Researcher: The target is a viral glutaredoxin: MKIEIYGIPEELFKCPGCIAAVDFCKSYSFDYEFIPVLIKDESPIGFRYDIERIDECKTRANKDTRPRQYPQIFVDDKWIGGYQTFKEKYEAGEL

The starting nanobody is: QVQLVESGGGLVQAGGSLRLSCAASGFTVSDFPVGWYRQAPGKQRELVAAILSDDHTDYADFVKGRFTISRGNAKNTVYLQMNSLSVEDTAVYYCATRVIRFGIYSSRDYWGQGTQVTVSS

The two are predicted to dock like this:
């Protein structure tokens, strides 16, 4: 199972869903890739949007607009949605 | 209405200590990185210290272990404890943060008014 999580690094903004998704993967020892959509700039408090990764996420999810919420989770290249949907589908054996 | 208000500056003898406070309103201080900056007359504003949302801290090289940044969540305040002060530390000290809104992919920087620190020899 290949898991990819587009999300916000916790040092830049507390994203509860992003933190929960990573913790869920760790608790089950899943292999996952975290794909940050914010990148720290030269300043410790500065950051920029990674527009290339954001638009990649939009395109892979087959959406017309950039995501309004994070995380955005993919399992085996299939768009799943946010953390709650990912958790529910896993627990129901639907992944 | 995001607002940052610095306090705790003043006149201190070299070798002394001061504790600066950055009181935040309009956002939760632990949700975003917060930084302390300073500007001496005729110089550009420079980073002193930062505390990130995961409580990781960064310090400018000139700090050399003399200053400590911390967060008081109950008071929604970020602190800068400054020890072993020297004349070179004389400056106006500012706190700052960047607040983001993902729904529209925007961000805005907020700065406090500054608090003067003067170190006499």

Modeller: All structures and binding effects here are computed predictions rather than bench measurements.

Researcher: The binder's D54, in CDR2, lies against the target's E10 and E11. Would D54N likely compromise the binder's hold?

Modeller: Unlikely; the hold is predicted to tighten. N54 still touches both glutamates, so the gain probably comes from removing a negative charge that they repel. D54N is carried forward.

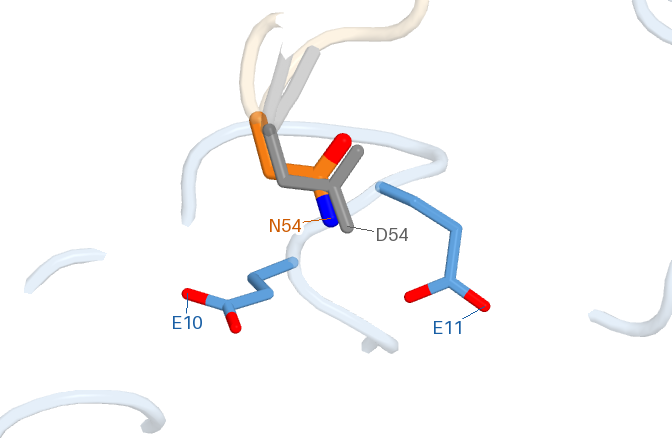
D54N beside target E10 and E11, with the old side chain gray, the new one orange and target residues blue. In every panel, a dashed line is a polar contact in that particular model; a bond that most other predictions lack is treated as absent in the text.

Researcher: Next door, the binder's S53 hydrogen-bonds to the backbone of target E11 and L12 and touches F13. Before S53N goes on the order sheet, does it hurt binding?

Modeller: Yes, predicted binding suffers relative to the best design so far. The mutant cannot be placed reliably on the target. Asparagine may be too large to sit so near the target's backbone, and S53 stays.

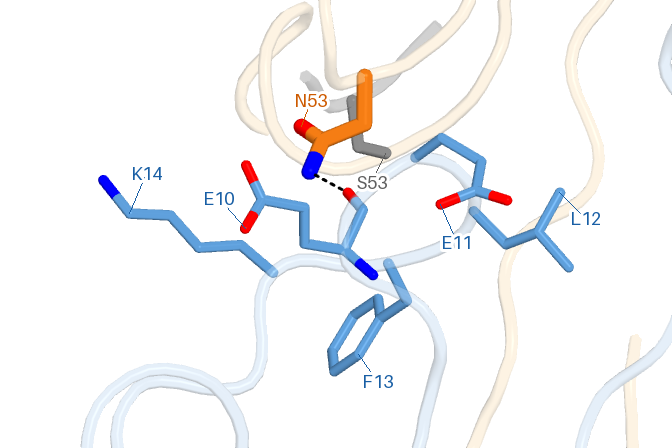
S53N with the target stretch from E10 to K14.

Researcher: The binder's F32, in CDR1, rests against target F13. Say what F32Y does to the interaction.

Modeller: Nothing notable; the modelled interaction holds. Y32 still meets F13, while the binder's Y37 loses a hydrogen bond to target S43 and its I100 loses contact with target Y49. The hydroxyl seems to bring no net benefit in this design, so the replacement is not kept.

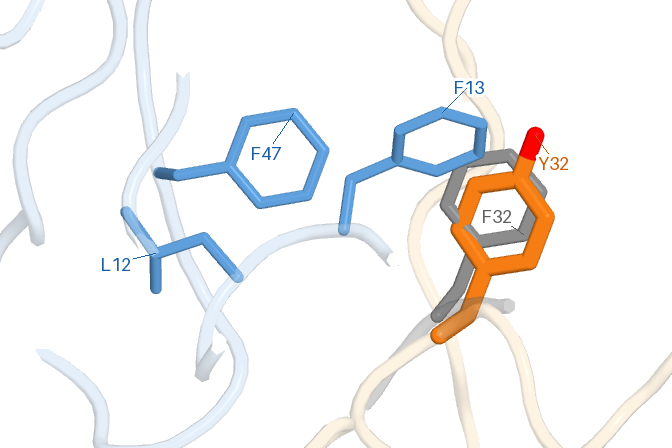
F32Y near target L12, F13 and F47.

Researcher: The binder's F102, in CDR3, nestles among target I8, F13, L38, Y49 and Y70. If I introduce F102R, what happens to binding?

Modeller: Predicted binding decreases sharply, and no dependable complex emerges. Burying a charge among these aliphatic and aromatic side chains is probably costly. F102 stays.

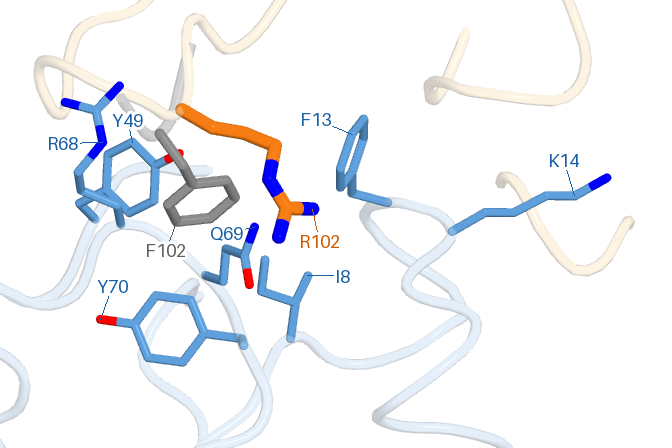
F102R among target residues including I8, F13, Y49 and Y70.

Researcher: Also in CDR3, Y105 touches target Y49, I54, R66 and P67, and hydrogen-bonds to Y70 and the P67 backbone. Would Y105W compromise the hold?

Modeller: Yes, the prediction is a severe loss. The mutant's position is uncertain, but tryptophan is bulkier and lacks the hydroxyl, so it may spoil both fit and hydrogen bonding. It is set aside.

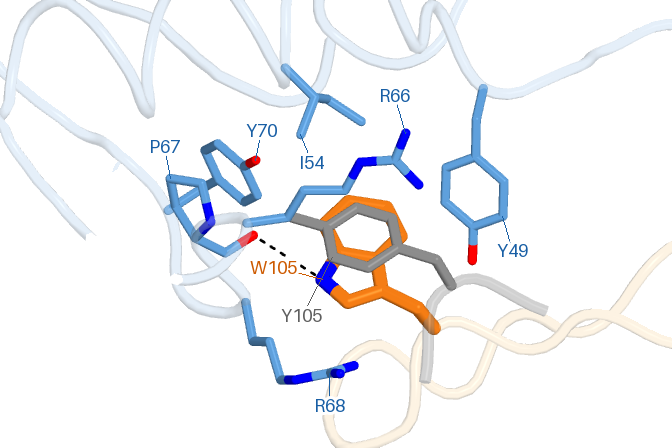
Y105W near target Y49, I54, R66, P67 and Y70.

Researcher: R98, in the binder's CDR3, forms a salt bridge with target D41, lies against F47 and hydrogen-bonds to its backbone. Before I order R98V, does it hurt binding?

Modeller: Yes, computed binding suffers badly, with no trustworthy bound arrangement. A short, nonpolar valine can make neither polar link, which likely explains the loss. R98 stays.

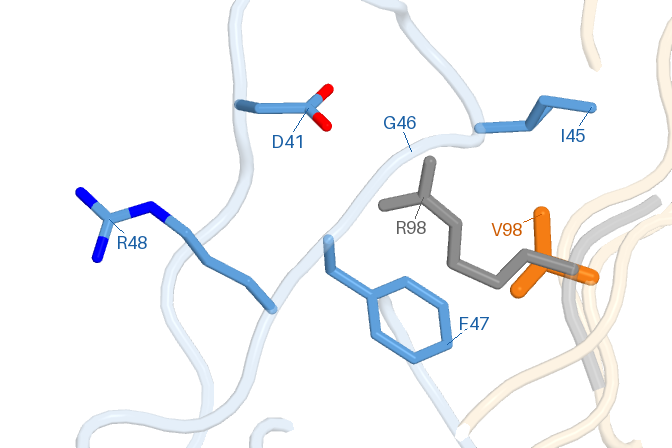
R98V near target D41, I45, G46 and F47.

Researcher: Return to the binder's Y105, with its hydrogen bonds to target P67 and Y70. Say what Y105M does to the interaction.

Modeller: It greatly loosens the predicted interaction and leaves the placement unresolved. Methionine is hydrophobic but has neither ring nor hydroxyl, suggesting that a greasy side chain alone is insufficient. Tyrosine remains.

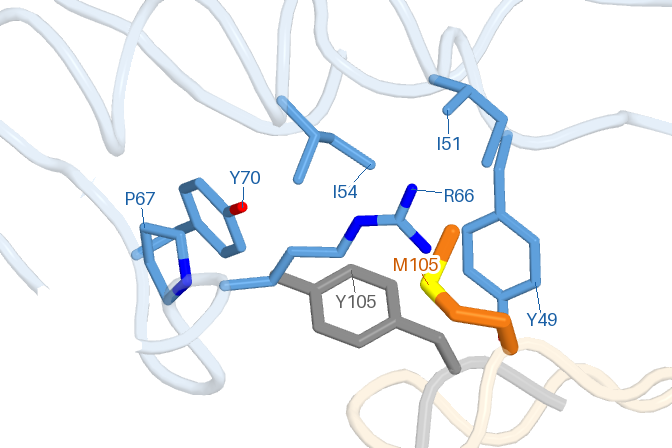
Y105M near target Y49, I54, P67 and Y70.

Researcher: Suppose I introduce F32V, removing the binder ring that touches target F13. What happens to binding?

Modeller: Predicted binding stays put. V32 still reaches F13, and the binder's D31 gains contact with target K14. A ring seems dispensable here, but with no gain, the replacement is not kept.

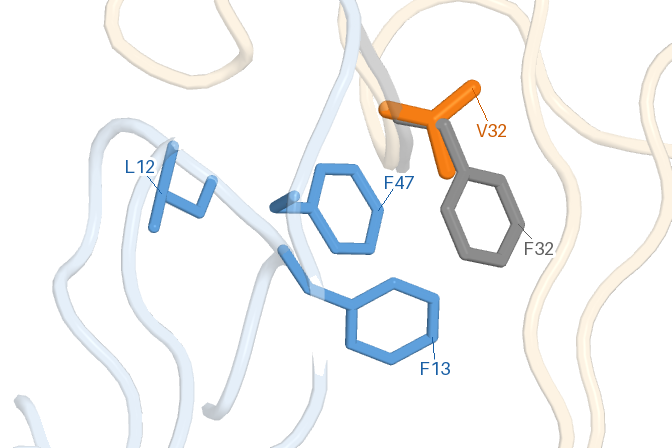
F32V near target L12, F13 and F47.

Researcher: Would F102W, in the binder's contact with target I8, F13, L38, Y49 and Y70, compromise the hold?

Modeller: Yes, the hold is expected to weaken, though less than with arginine. W102 touches the same residues, so the chemistry probably suits the pocket while the larger ring fits less well. F102 stays.

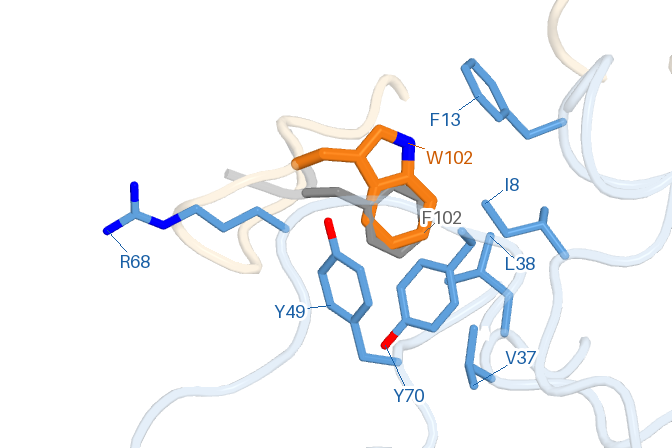
F102W among target I8, F13, L38, Y49 and Y70.

Researcher: The binder's R101, in CDR3, hydrogen-bonds through its backbone to target Y49. Before R101D goes on the order sheet, does it hurt binding?

Modeller: No, it is predicted to help. D101 keeps that backbone bond, so the contacts don't explain the gain. A negative charge may better suit a site containing target R66 and R68, although no salt bridge to them appears. R101D joins D54N in the best design so far.

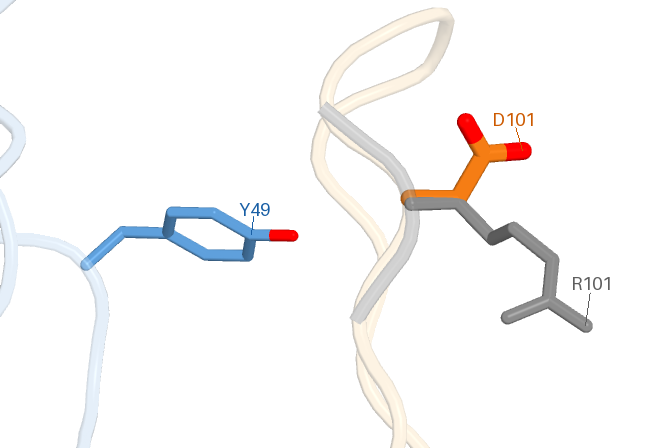
R101D beside target Y49.

Researcher: Say what Y105E does to the interaction, given the binder tyrosine's contacts with target Y49, I54, R66, P67 and Y70.

Modeller: It loosens the modelled interaction drastically, and the new contacts cannot be assigned reliably. With tryptophan and methionine also faring badly, the site seems to need tyrosine's particular shape and hydroxyl. Y105 stays.

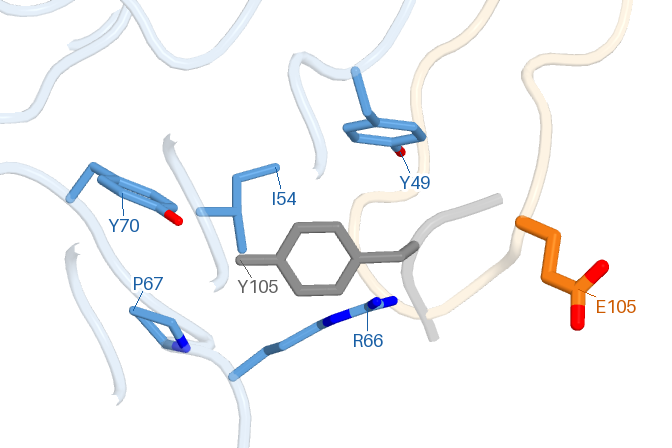
Y105E laid onto the earlier design's pose, with target Y49, I54, R66, P67 and Y70.

Researcher: The binder's F32 still rests on target F13. If I introduce F32Y with R101D now present, what happens to binding?

Modeller: Predicted binding increases. Y32 keeps the F13 contact and the binder's Y37 loses touch with target I45, which leaves the gain unexplained. The same replacement is neutral without R101D, so its effect may depend on the surrounding sequence. F32Y is carried forward.

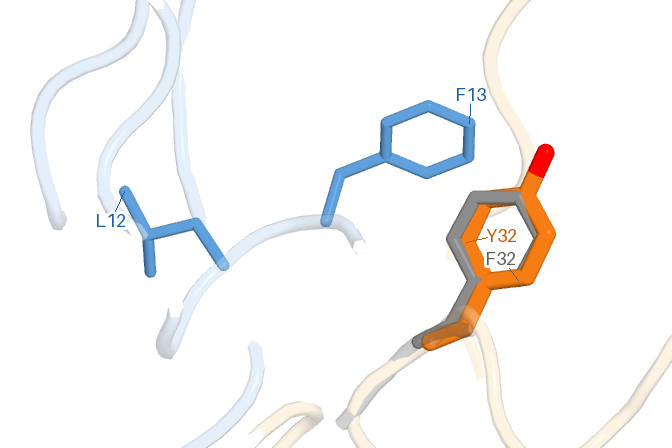
F32Y beside target L12 and F13.

Researcher: The binder's S107, in CDR3, only grazes target Y49. Would S107N compromise the hold?

Modeller: Yes, a weaker hold is predicted. N107 brushes target F47 and Y49. The binder's D101 regains a backbone bond to Y49, absent in the best design so far, but its I100 loses contact with Y49. The larger side chain may disturb the loop's packing, and S107 stays.

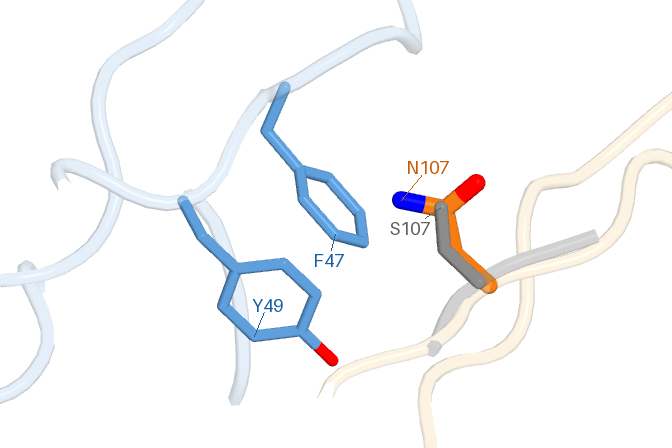
S107N near target F47 and Y49.

Researcher: The binder's R98 links to target D41 and F47. Before I order R98I, does it hurt binding?

Modeller: Yes, predicted binding suffers greatly. I98 lies against target I45 and F47, but the salt bridge and hydrogen bond are gone, and contacts shift across all three binder loops. Nonpolar contact apparently cannot replace those links, so R98 stays.

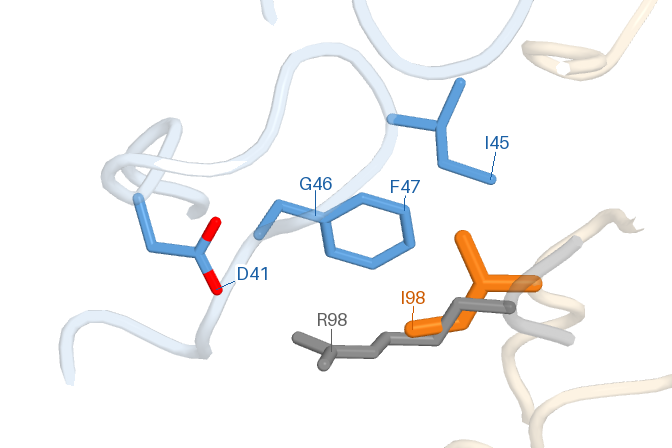
R98I near target D41, I45, G46 and F47.

Researcher: The binder's D101 now makes only glancing contact with target Y49. Say what D101T does to the interaction.

Modeller: It loosens the computed interaction, even though T101 makes the backbone bond to Y49. Aspartate outranks both arginine and threonine, which suggests that its charge matters more than that bond. D101 stays.

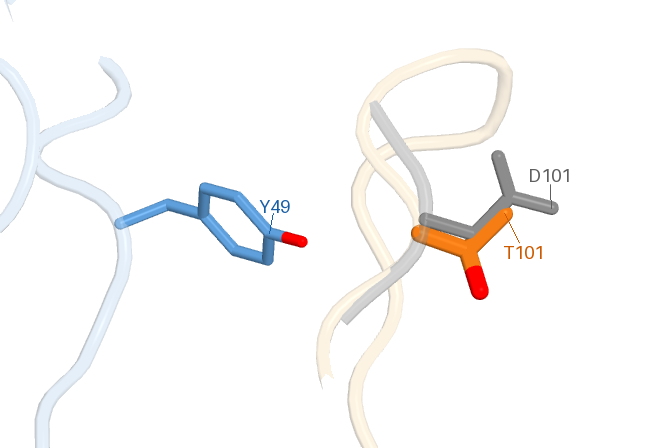
D101T beside target Y49.

Researcher: The binder's V29, in CDR1, has no lasting contact with the target. If I introduce V29I, what happens to binding?

Modeller: Binding is predicted to increase. I29 makes no consistent contact either, so the interface offers no explanation; the slightly larger side chain might support the loop from within. V29I is carried forward.

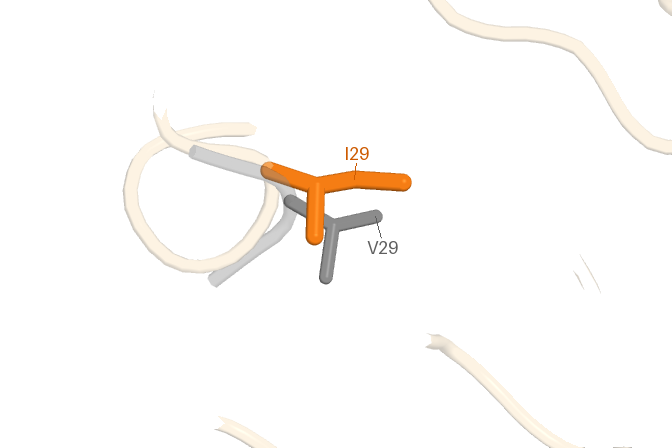
V29I, with no target residue close enough to be drawn.

Researcher: The binder's V34, also in CDR1, only skims target I45, while its R98 bonds to target D41 and F47. Taking the arginine first, would R98I compromise the hold with V29I present?

Modeller: Yes, the predicted loss is again large, this time without a reliable placement. As with valine, the missing salt bridge and hydrogen bond are the likely cause. R98 stays.

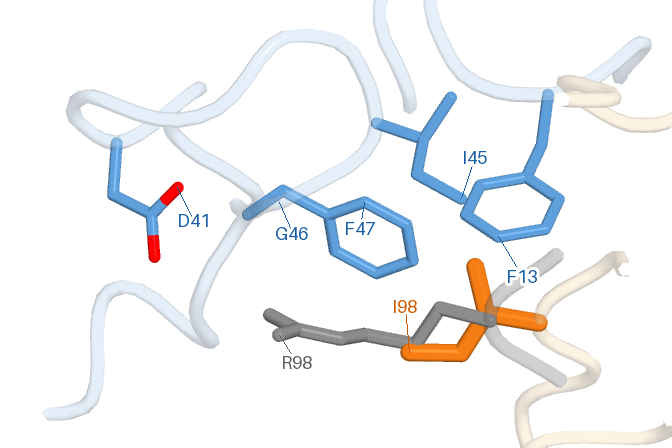
R98I near target F13, D41, I45 and F47.

Researcher: And before V34T goes on the order sheet, at that light contact with target I45, does it hurt binding?

Modeller: Yes, modelled binding suffers. T34 skims I45 just as valine does, so the contacts give no reason. This position usually faces a nanobody's core, where a hydroxyl may be unfavorable. V34 stays.

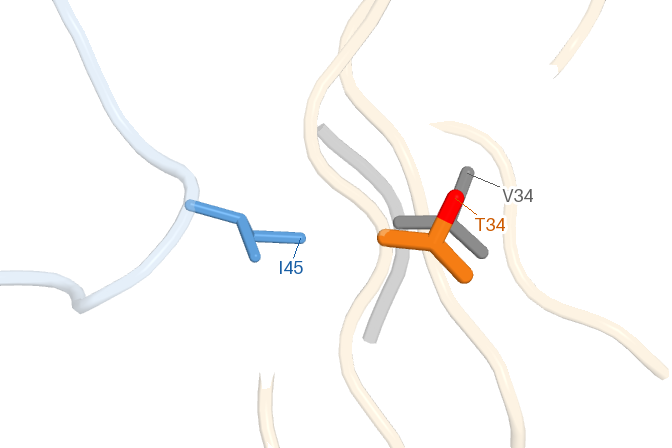
V34T near target I45.

Researcher: Which design is best overall?

Modeller: The one combining V29I, F32Y, D54N and R101D, predicted to bind far better than the start: QVQLVESGGGLVQAGGSLRLSCAASGFTISDYPVGWYRQAPGKQRELVAAILSNDHTDYADFVKGRFTISRGNAKNTVYLQMNSLSVEDTAVYYCATRVIDFGIYSSRDYWGQGTQVTVSS

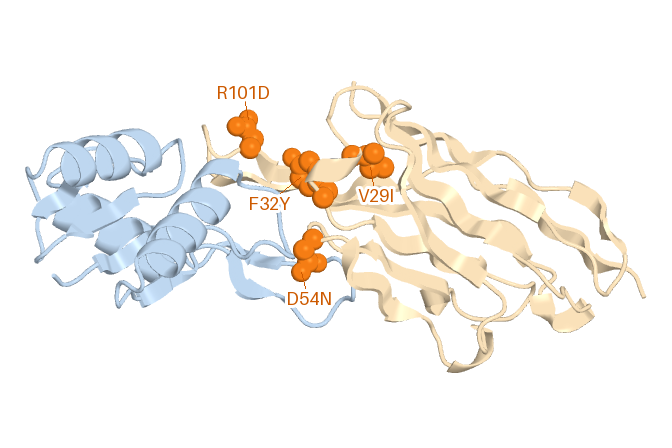
The final complex, with the target pale blue, the binder pale orange and side chains that differ from the start as orange spheres.

Researcher: What does this target want from a binder?

Modeller: The predictions favor three CDR3 anchors: arginine at 98 for target D41 and the F47 backbone, phenylalanine at 102 for the hydrophobic pocket, and tyrosine at 105 for packing and hydrogen bonds at target P67 and Y70. In CDR2, they favor a small serine at 53 against the target's backbone and a neutral asparagine at 54 beside target E10 and E11. They also prefer aspartate at binder position 101, isoleucine at 29 and, alongside D101, tyrosine at the otherwise tolerant 32.

They argue against nonpolar replacements at binder position 98, positive charge or extra bulk at 102, exchanging Y105, enlarging S53 or S107, a negative charge at 54, and a polar side chain at 34.